The target is a DUF3717 domain-containing protein from Burkholderia.

Target sequence: MPAKVSTVTIEHVETTINSLKAKRRFVAVDIAIEMKLATLGELYGQMLCEHTTAVDLRDLTEEQRRLLTEAA

Starting nanobody, numbered sequentially along the chain: EVQLVESGGGLVQPGGSLRLSCAASGFFERILVMHWVRQAPGKGLEWVATIIVSIGSIDYVDSVKGRFTISRDNAKKSLYLQMNSLRAEDTAVYYCAAVARGPDRSGRLFYYRGQGTLVTVSS

In silico complex, binder last:
Amino acid sequence: MPAKVSTVTIEHVETTINSLKAKRRFVAVDIAIEMKLATLGELYGQMLCEHTTAVDLRDLTEEQRRLLTEAA
Amino acid sequence: EVQLVESGGGLVQPGGSLRLSCAASGFFERILVMHWVRQAPGKGLEWVATIIVSIGSIDYVDSVKGRFTISRDNAKKSLYLQMNSLRAEDTAVYYCAAVARGPDRSGRLFYYRGQGTLVTVSS
Repeated sequence: MPAKVSTVTIEHVETTINSLKAKRRFVAVDIAIEMKLATLGELYGQMLCEHTTAVDLRDLTEEQRRLLTEAA
Repeated sequence: EVQLVESGGGLVQPGGSLRLSCAASGFFERILVMHWVRQAPGKGLEWVATIIVSIGSIDYVDSVKGRFTISRDNAKKSLYLQMNSLRAEDTAVYYCAAVARGPDRSGRLFYYRGQGTLVTVSS
């Protein structure tokens, strides 16, 4: 079992979304960034709808977990 | 059959307005991100405006803020770009694009882009 962080906060999700938005290129579209934003946008939207402030890492999809734990 | 189809382009004078449409019937409900990109003659693609559908988050490139408005109409399964106060530098082919889930059960994400609609801003 992981020995580290067990939850991800809505603030962390929001910060990650904002970081990805900041990486957009004005003279080229980065499809990978858009796909990452789609993935995190779903999680953030679900958390807003359900009034959830934190989610257990074990409840995330693999892609959600990767995006939120890689410090990218 | 899944397609993004742009329309509404044309010739307009500086200071004028146009409304671009993008029809996404067939997969509109699976779309997670929609955006407009443009390509001016002899240049690369430029991101213009984006909506993250699940949260309603809207972002614009600085050069169009306050002049362009992105919107969605769920009943018509369409995305729109209202362009006001048009300038010569807005001349470009405008493309609608989307990230959407495929029809299969894997939940894979796919990127779609239309064929484009030409906007010419000239006196």

All effects on binding described here, like the structures behind them, come from a prediction model and not from experiments.

The first variant, Y111→I in CDR3, is far less likely to bind than the starting design, by the model. The tyrosine rests against target I31, and with isoleucine the nanobody can no longer be placed reliably. A shorter, branched side chain may fill that space poorly, but there are no trustworthy new contacts to check. The starting design remains the parent, the design on which the next variant is built.

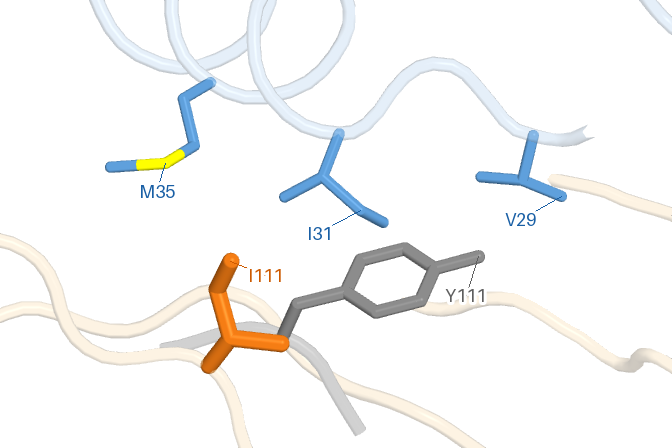
Y111→I near target V29, I31 and M35, with the old side chain gray, the new one orange and target residues blue. Dashes in these pictures mark polar contacts in a single prediction; the description keeps to bonds found in a majority of the models.

V99→P/L109→I is far inferior by the score. In the parent, these CDR3 residues share target M35, and V99 also touches target E34 and A38. The variant has no dependable docking arrangement. Proline might distort the base of the loop, though its effect cannot be separated from the isoleucine's.

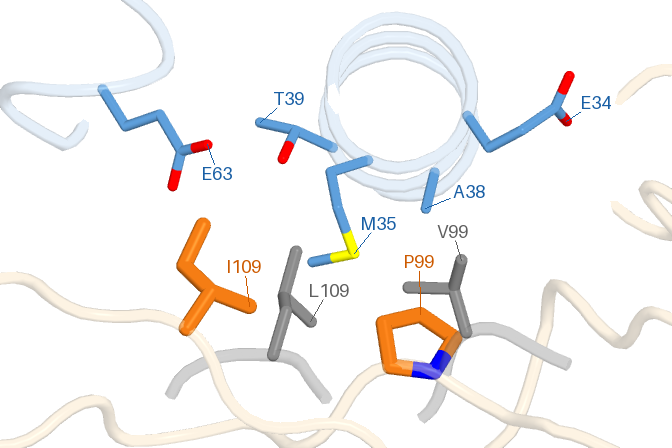
V99→P/L109→I with target E34, M35, A38 and T39.

With S57→D in CDR2, the model rates binding as more likely. Serine hydrogen-bonds to target K21, whereas aspartate lies against that lysine and forms a salt bridge. Binder D59 gives up its own bridge to K21 but keeps the one to target R24, so the benefit may come from each positive residue having its own acidic partner. This variant becomes the parent.

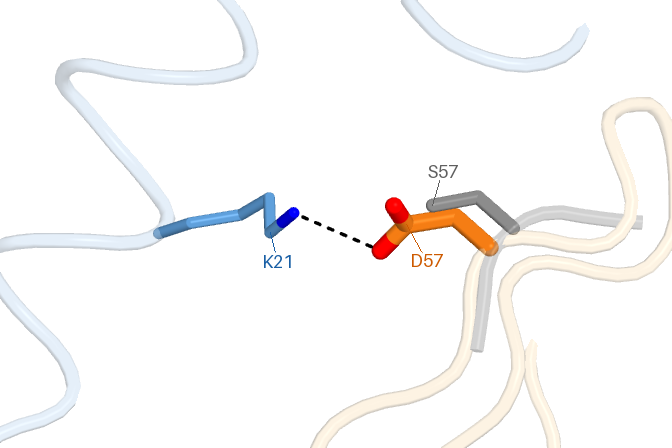
S57→D beside target K21.

V33→L in CDR1 is superior by the score. Valine reaches only target A38, while leucine, one carbon larger, spans E34, L37 and A38 on the target helix. Covering more of that surface with a nonpolar side chain is the probable advantage. In the framework, L45 gains a contact with target V29 and V61 loses one with target F26. L33 is carried forward with D57.

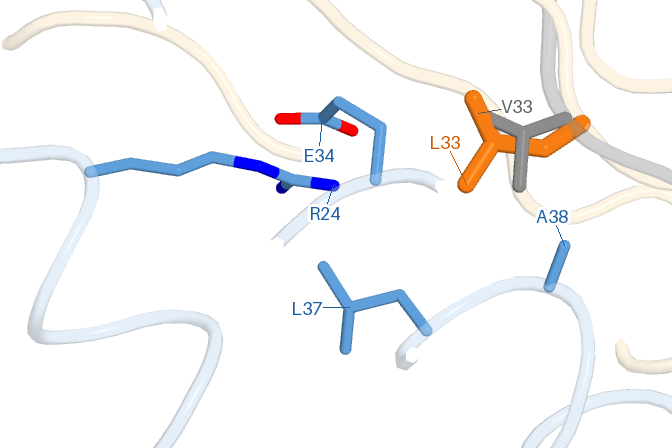
V33→L among target R24, E34, L37 and A38.

The CDR2 pair S54→P/G56→N makes the nanobody more likely to bind, by the model. Serine's hydrogen bond to the backbone of target G41 gives way to a proline ring lying against target G41 and E42. Glycine leaves a helix surface open, which may suit a compact ring. Binder position 56 has no consistent contact before or after, but could influence loop shape, so neither replacement gets sole credit. Both join the parent.

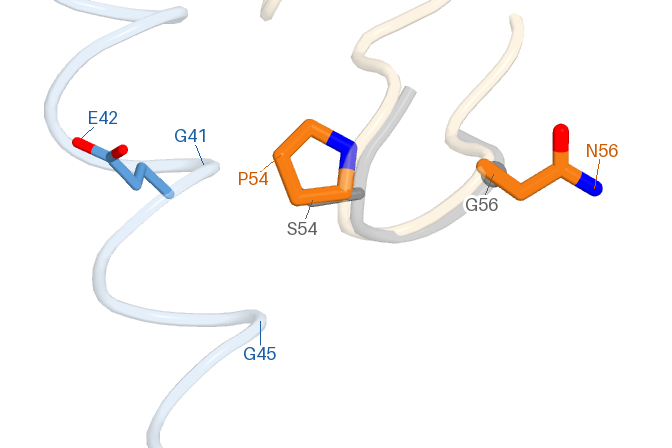
S54→P/G56→N with target G41, E42 and G45.

G102→S leaves the score essentially unchanged. Neither residue at this CDR3 position makes lasting contact with the target, so the added hydroxyl seems to have no partner there. The parent keeps glycine.

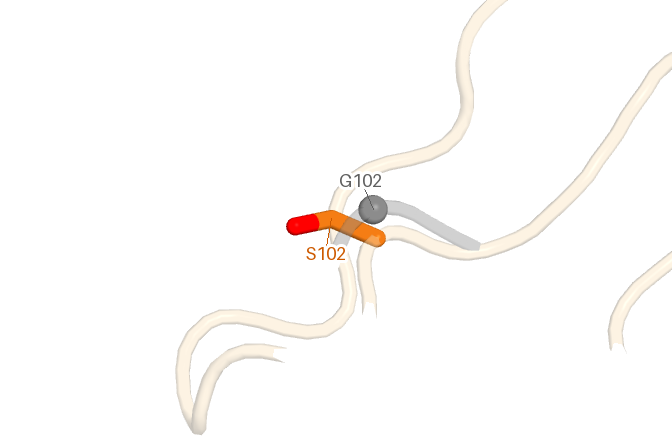
G102→S, with no target residue close enough to draw.

H35→E/I55→L is about as likely to bind as the parent, by the model. Glutamate still touches target E34, as histidine does, but brings two negative charges together. Leucine keeps isoleucine's contact with target Y44 and adds target G41. Elsewhere, binder L45 gains a backbone hydrogen bond to target V29, binder Y111 reaches target E34, and binder D59 loses touch with target K21. Gains and costs may cancel, or all may be small. Neither replacement is kept.

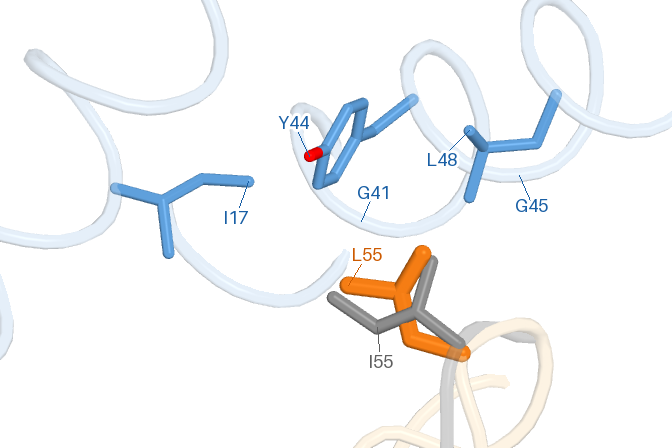
I55→L near target I17, G41, Y44 and L48.

By the score, L109→H/Y111→T is inferior. Binder position 109 trades leucine's nonpolar contact with target M35 for a contact and hydrogen bond with target T39. Threonine at 111 retains target I31 and adds M35, while binder H35 loses target E34. Two polar side chains may cover this hydrophobic patch less well, although the cost cannot be assigned to either one. The parent stands.

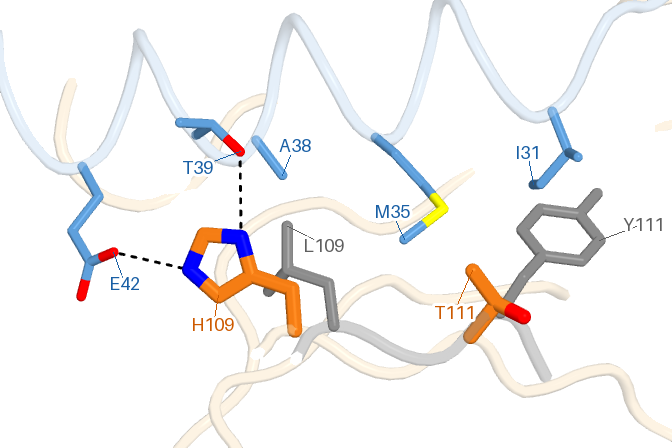
L109→H/Y111→T with target I31, M35 and T39.

H35→S/F110→H scores about level with the parent. In CDR1, histidine sits against target E34, which the smaller serine only grazes, and a hydrogen bond that the parent makes between binder T50 and target R24 disappears. Either ring at binder position 110 just brushes target M35. These contacts appear to matter little, and the pair is not adopted.

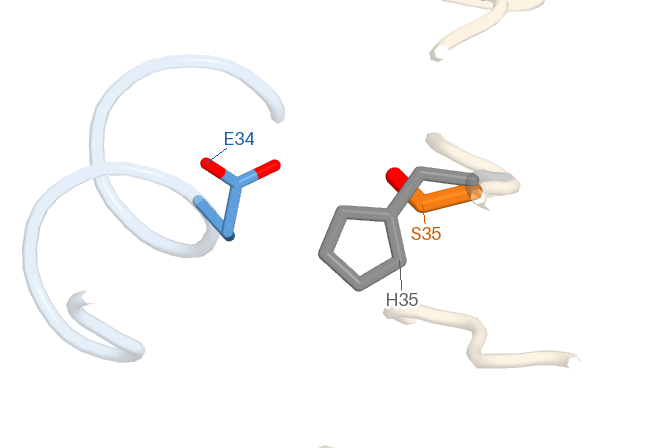
H35→S beside target E34.

P54→R makes no real difference to the modelled likelihood of binding. In place of proline's contacts with target G41 and E42, arginine extends along target E42, G45 and Q46 and forms a salt bridge with E42. The cost of ordering a long side chain may offset that bridge, particularly as binder R101 already pairs with the same glutamate. Proline stays.

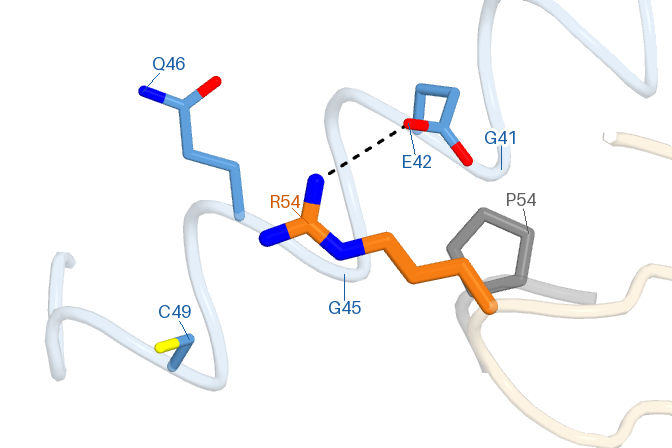
P54→R along target G41, E42, G45 and Q46.

With D59→W/V99→K, the model finds binding far less likely. The parent's D59 touches target K21 and forms a salt bridge with target R24, while its V99 nestles against target E34, M35 and A38. The variant's position on the target is too uncertain to read contacts from. Swapping the acid for a bulky ring could be responsible, as could putting a charge into a largely nonpolar contact. Both replacements are dropped.

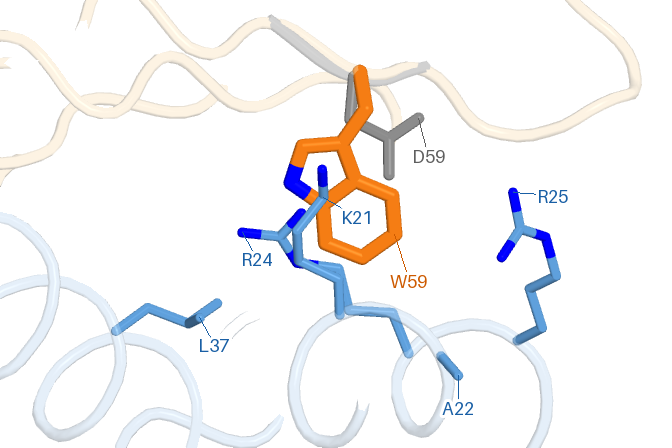
D59→W, with the variant laid onto the parent's pose, near target K21, R24, R25 and L37.

L32→D in CDR1 is inferior by the score. Leucine lies against target A38 and E42. Aspartate keeps the A38 contact but sets its negative charge next to E42, making repulsion a plausible cause. Binder L109 gains a contact with target T39, evidently too little to compensate, and the parent retains L32.

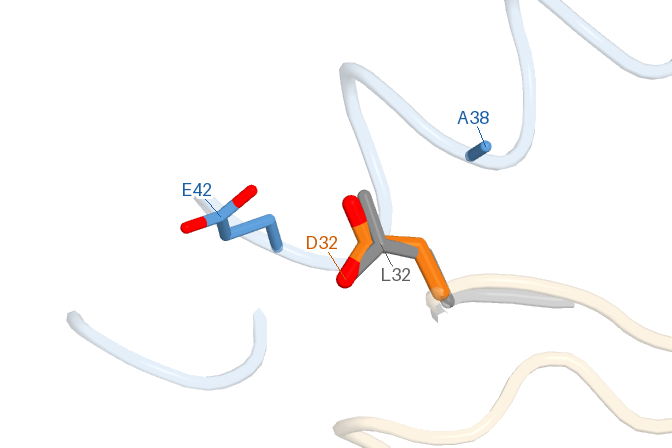
L32→D beside target A38 and E42.

F110→H on its own is neither superior nor inferior by the score. As in the earlier pair, both side chains have only glancing contact with target M35, which suggests a peripheral position even though its two neighbours in CDR3 engage the target. Phenylalanine remains.

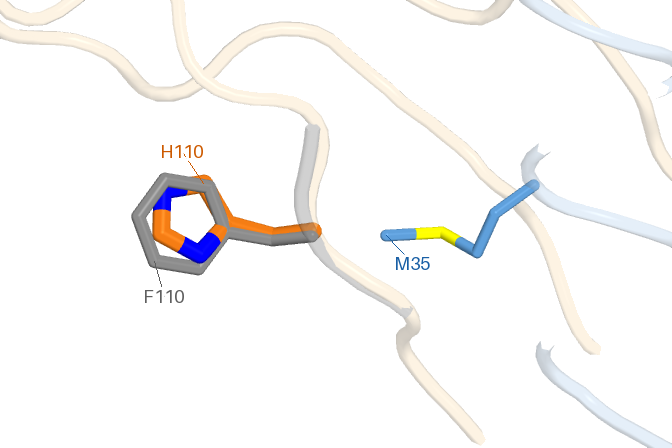
F110→H near target M35.

The other half of that pair, H35→S, leaves the nanobody about equally likely to bind, by the model. Contact with target E34 again becomes marginal. This isolates the replacement and suggests that the histidine ring contributes little, perhaps because binder L33 and V99 also meet E34. The parent is unchanged.

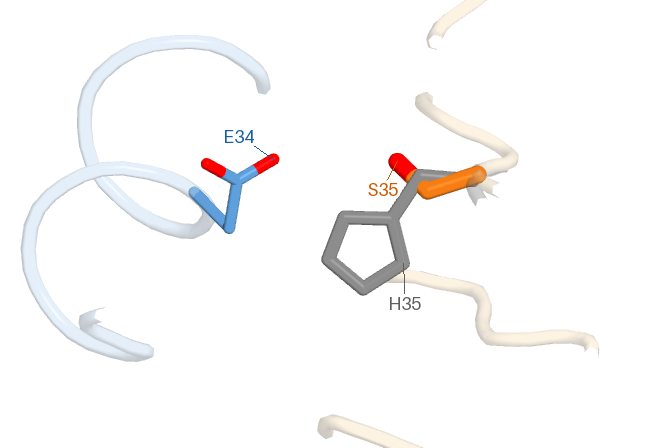
H35→S with target E34.

I52→Q/Y111→V comes out far inferior by the score. In the parent, I52 in CDR2 meets target L37 and Y111 meets target I31, but the variant yields no reliable complex. One hydrophobic contact residue turns polar and the other shrinks. The result resembles that of Y111→I, so valine might be enough to explain it, and the glutamine's share is unknown. Neither is carried forward.

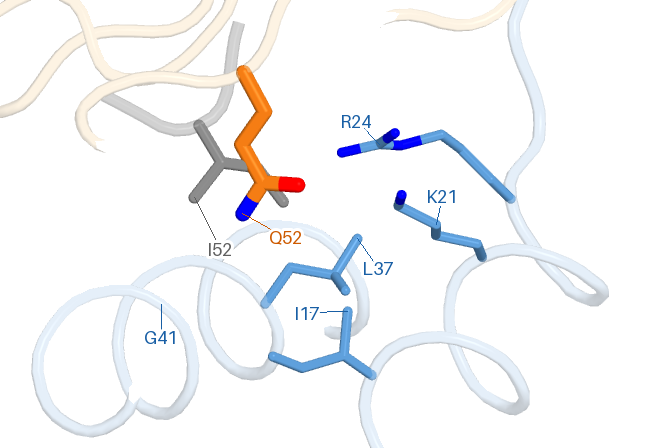
I52→Q among target I17, K21, R24 and L37.

T50→W in CDR2 lowers the predicted likelihood of binding. Threonine both touches and hydrogen-bonds to target R24. Tryptophan contacts target K21 and R24 without that bond, and binder D59 loses its contact with K21 and its salt bridge to R24. Binder L45 also parts from target V29. The large ring seems to crowd out a useful polar network, and T50 is retained.

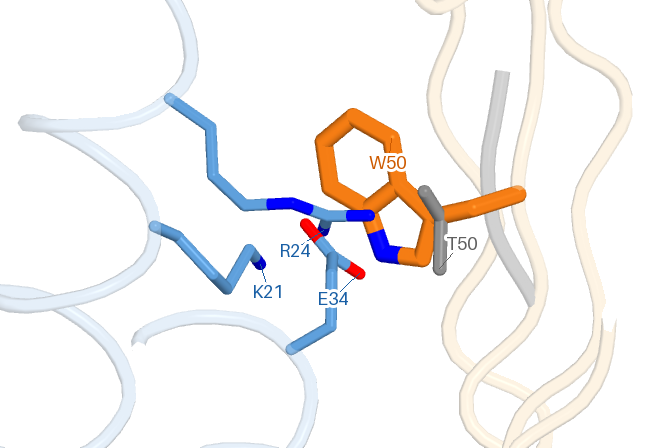
T50→W with target K21, R24 and E34.

V99→W is roughly equal to the parent by the score. Tryptophan keeps valine's contacts with target E34 and M35, exchanges target A38 for I31, and hydrogen-bonds to the I31 backbone. Binder T50 gains a hydrogen bond to target E34, while binder L109 loses target M35. Since the site accepts a large ring, size alone is unlikely to explain the results of the pairs containing proline or lysine here. Valine stays.

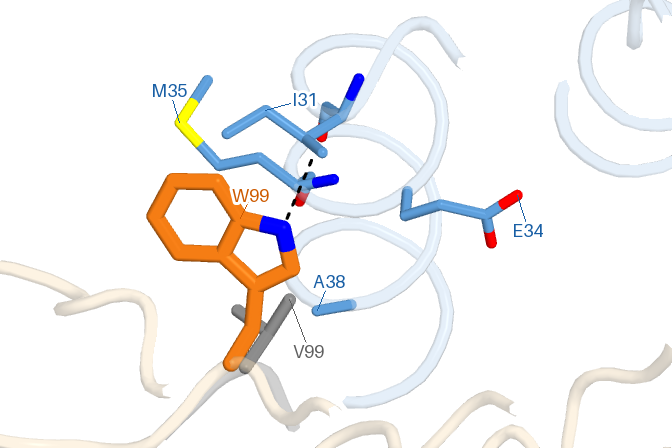
V99→W against target I31, E34, M35 and A38.

For H35→S/R108→K, the model sees binding as about as likely as for the parent. Serine once more makes only slight contact with target E34, and binder T50 loses its hydrogen bond to target R24. Neither arginine nor lysine at CDR3 position 108 engages the target consistently, and the charge is conserved, which fits the neutral outcome. The pair is not kept.

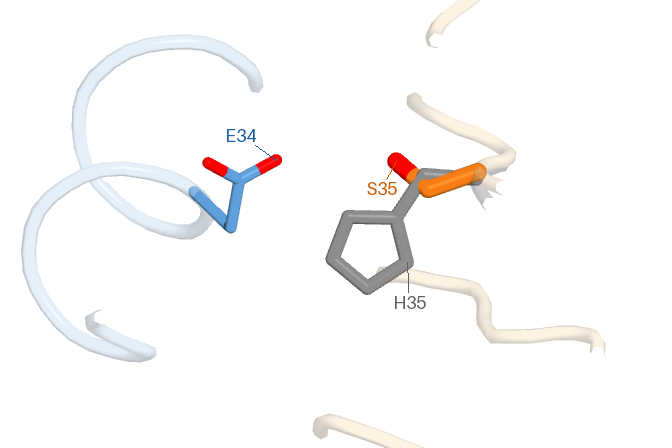
H35→S next to target E34.

The best design overall is the parent carrying V33→L/S54→P/G56→N/S57→D. By the model it is far more likely to bind than the starting nanobody, and its interface is predicted with confidence.

Final sequence: EVQLVESGGGLVQPGGSLRLSCAASGFFERILLMHWVRQAPGKGLEWVATIIVPINDIDYVDSVKGRFTISRDNAKKSLYLQMNSLRAEDTAVYYCAAVARGPDRSGRLFYYRGQGTLVTVSS

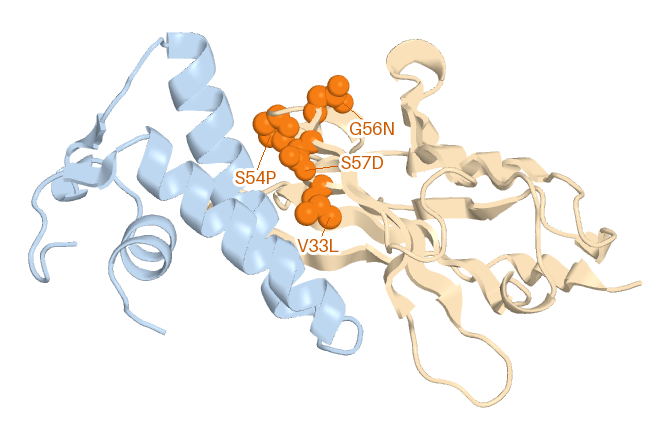
The whole final complex, with the target pale blue, the binder pale orange and side chains that differ from the start as orange spheres.

For this target, the predictions favor nonpolar coverage of its helical surface at I31, M35, L37 and A38. The binder supplies that through L32, L33, I52, V99, L109 and Y111. Single replacements support leucine over aspartate at 32, leucine over valine at 33 and, most strongly, tyrosine over isoleucine at 111. Position 99 accepts valine or tryptophan, while the evidence for I52 and L109 comes only from pairs.

Around that patch, the predictions favor complementary charges: binder D57 against target K21, and binder D59 with a small T50 against target R24. Binder R101 pairs with target E42, though no variant tests it. Proline at binder position 54 is favored together with N56, and arginine at 54 does about as well. Binder positions 35, 55, 102, 108 and 110 tolerate the replacements tried without benefit.

The changes to avoid, by the model, are an acid at binder position 32 beside target E42, a bulky ring at 50, and a small branched residue in place of Y111. Proline or lysine at 99, tryptophan at 59, glutamine at 52 and histidine or isoleucine at 109 are also suspect, although each appears only alongside another replacement.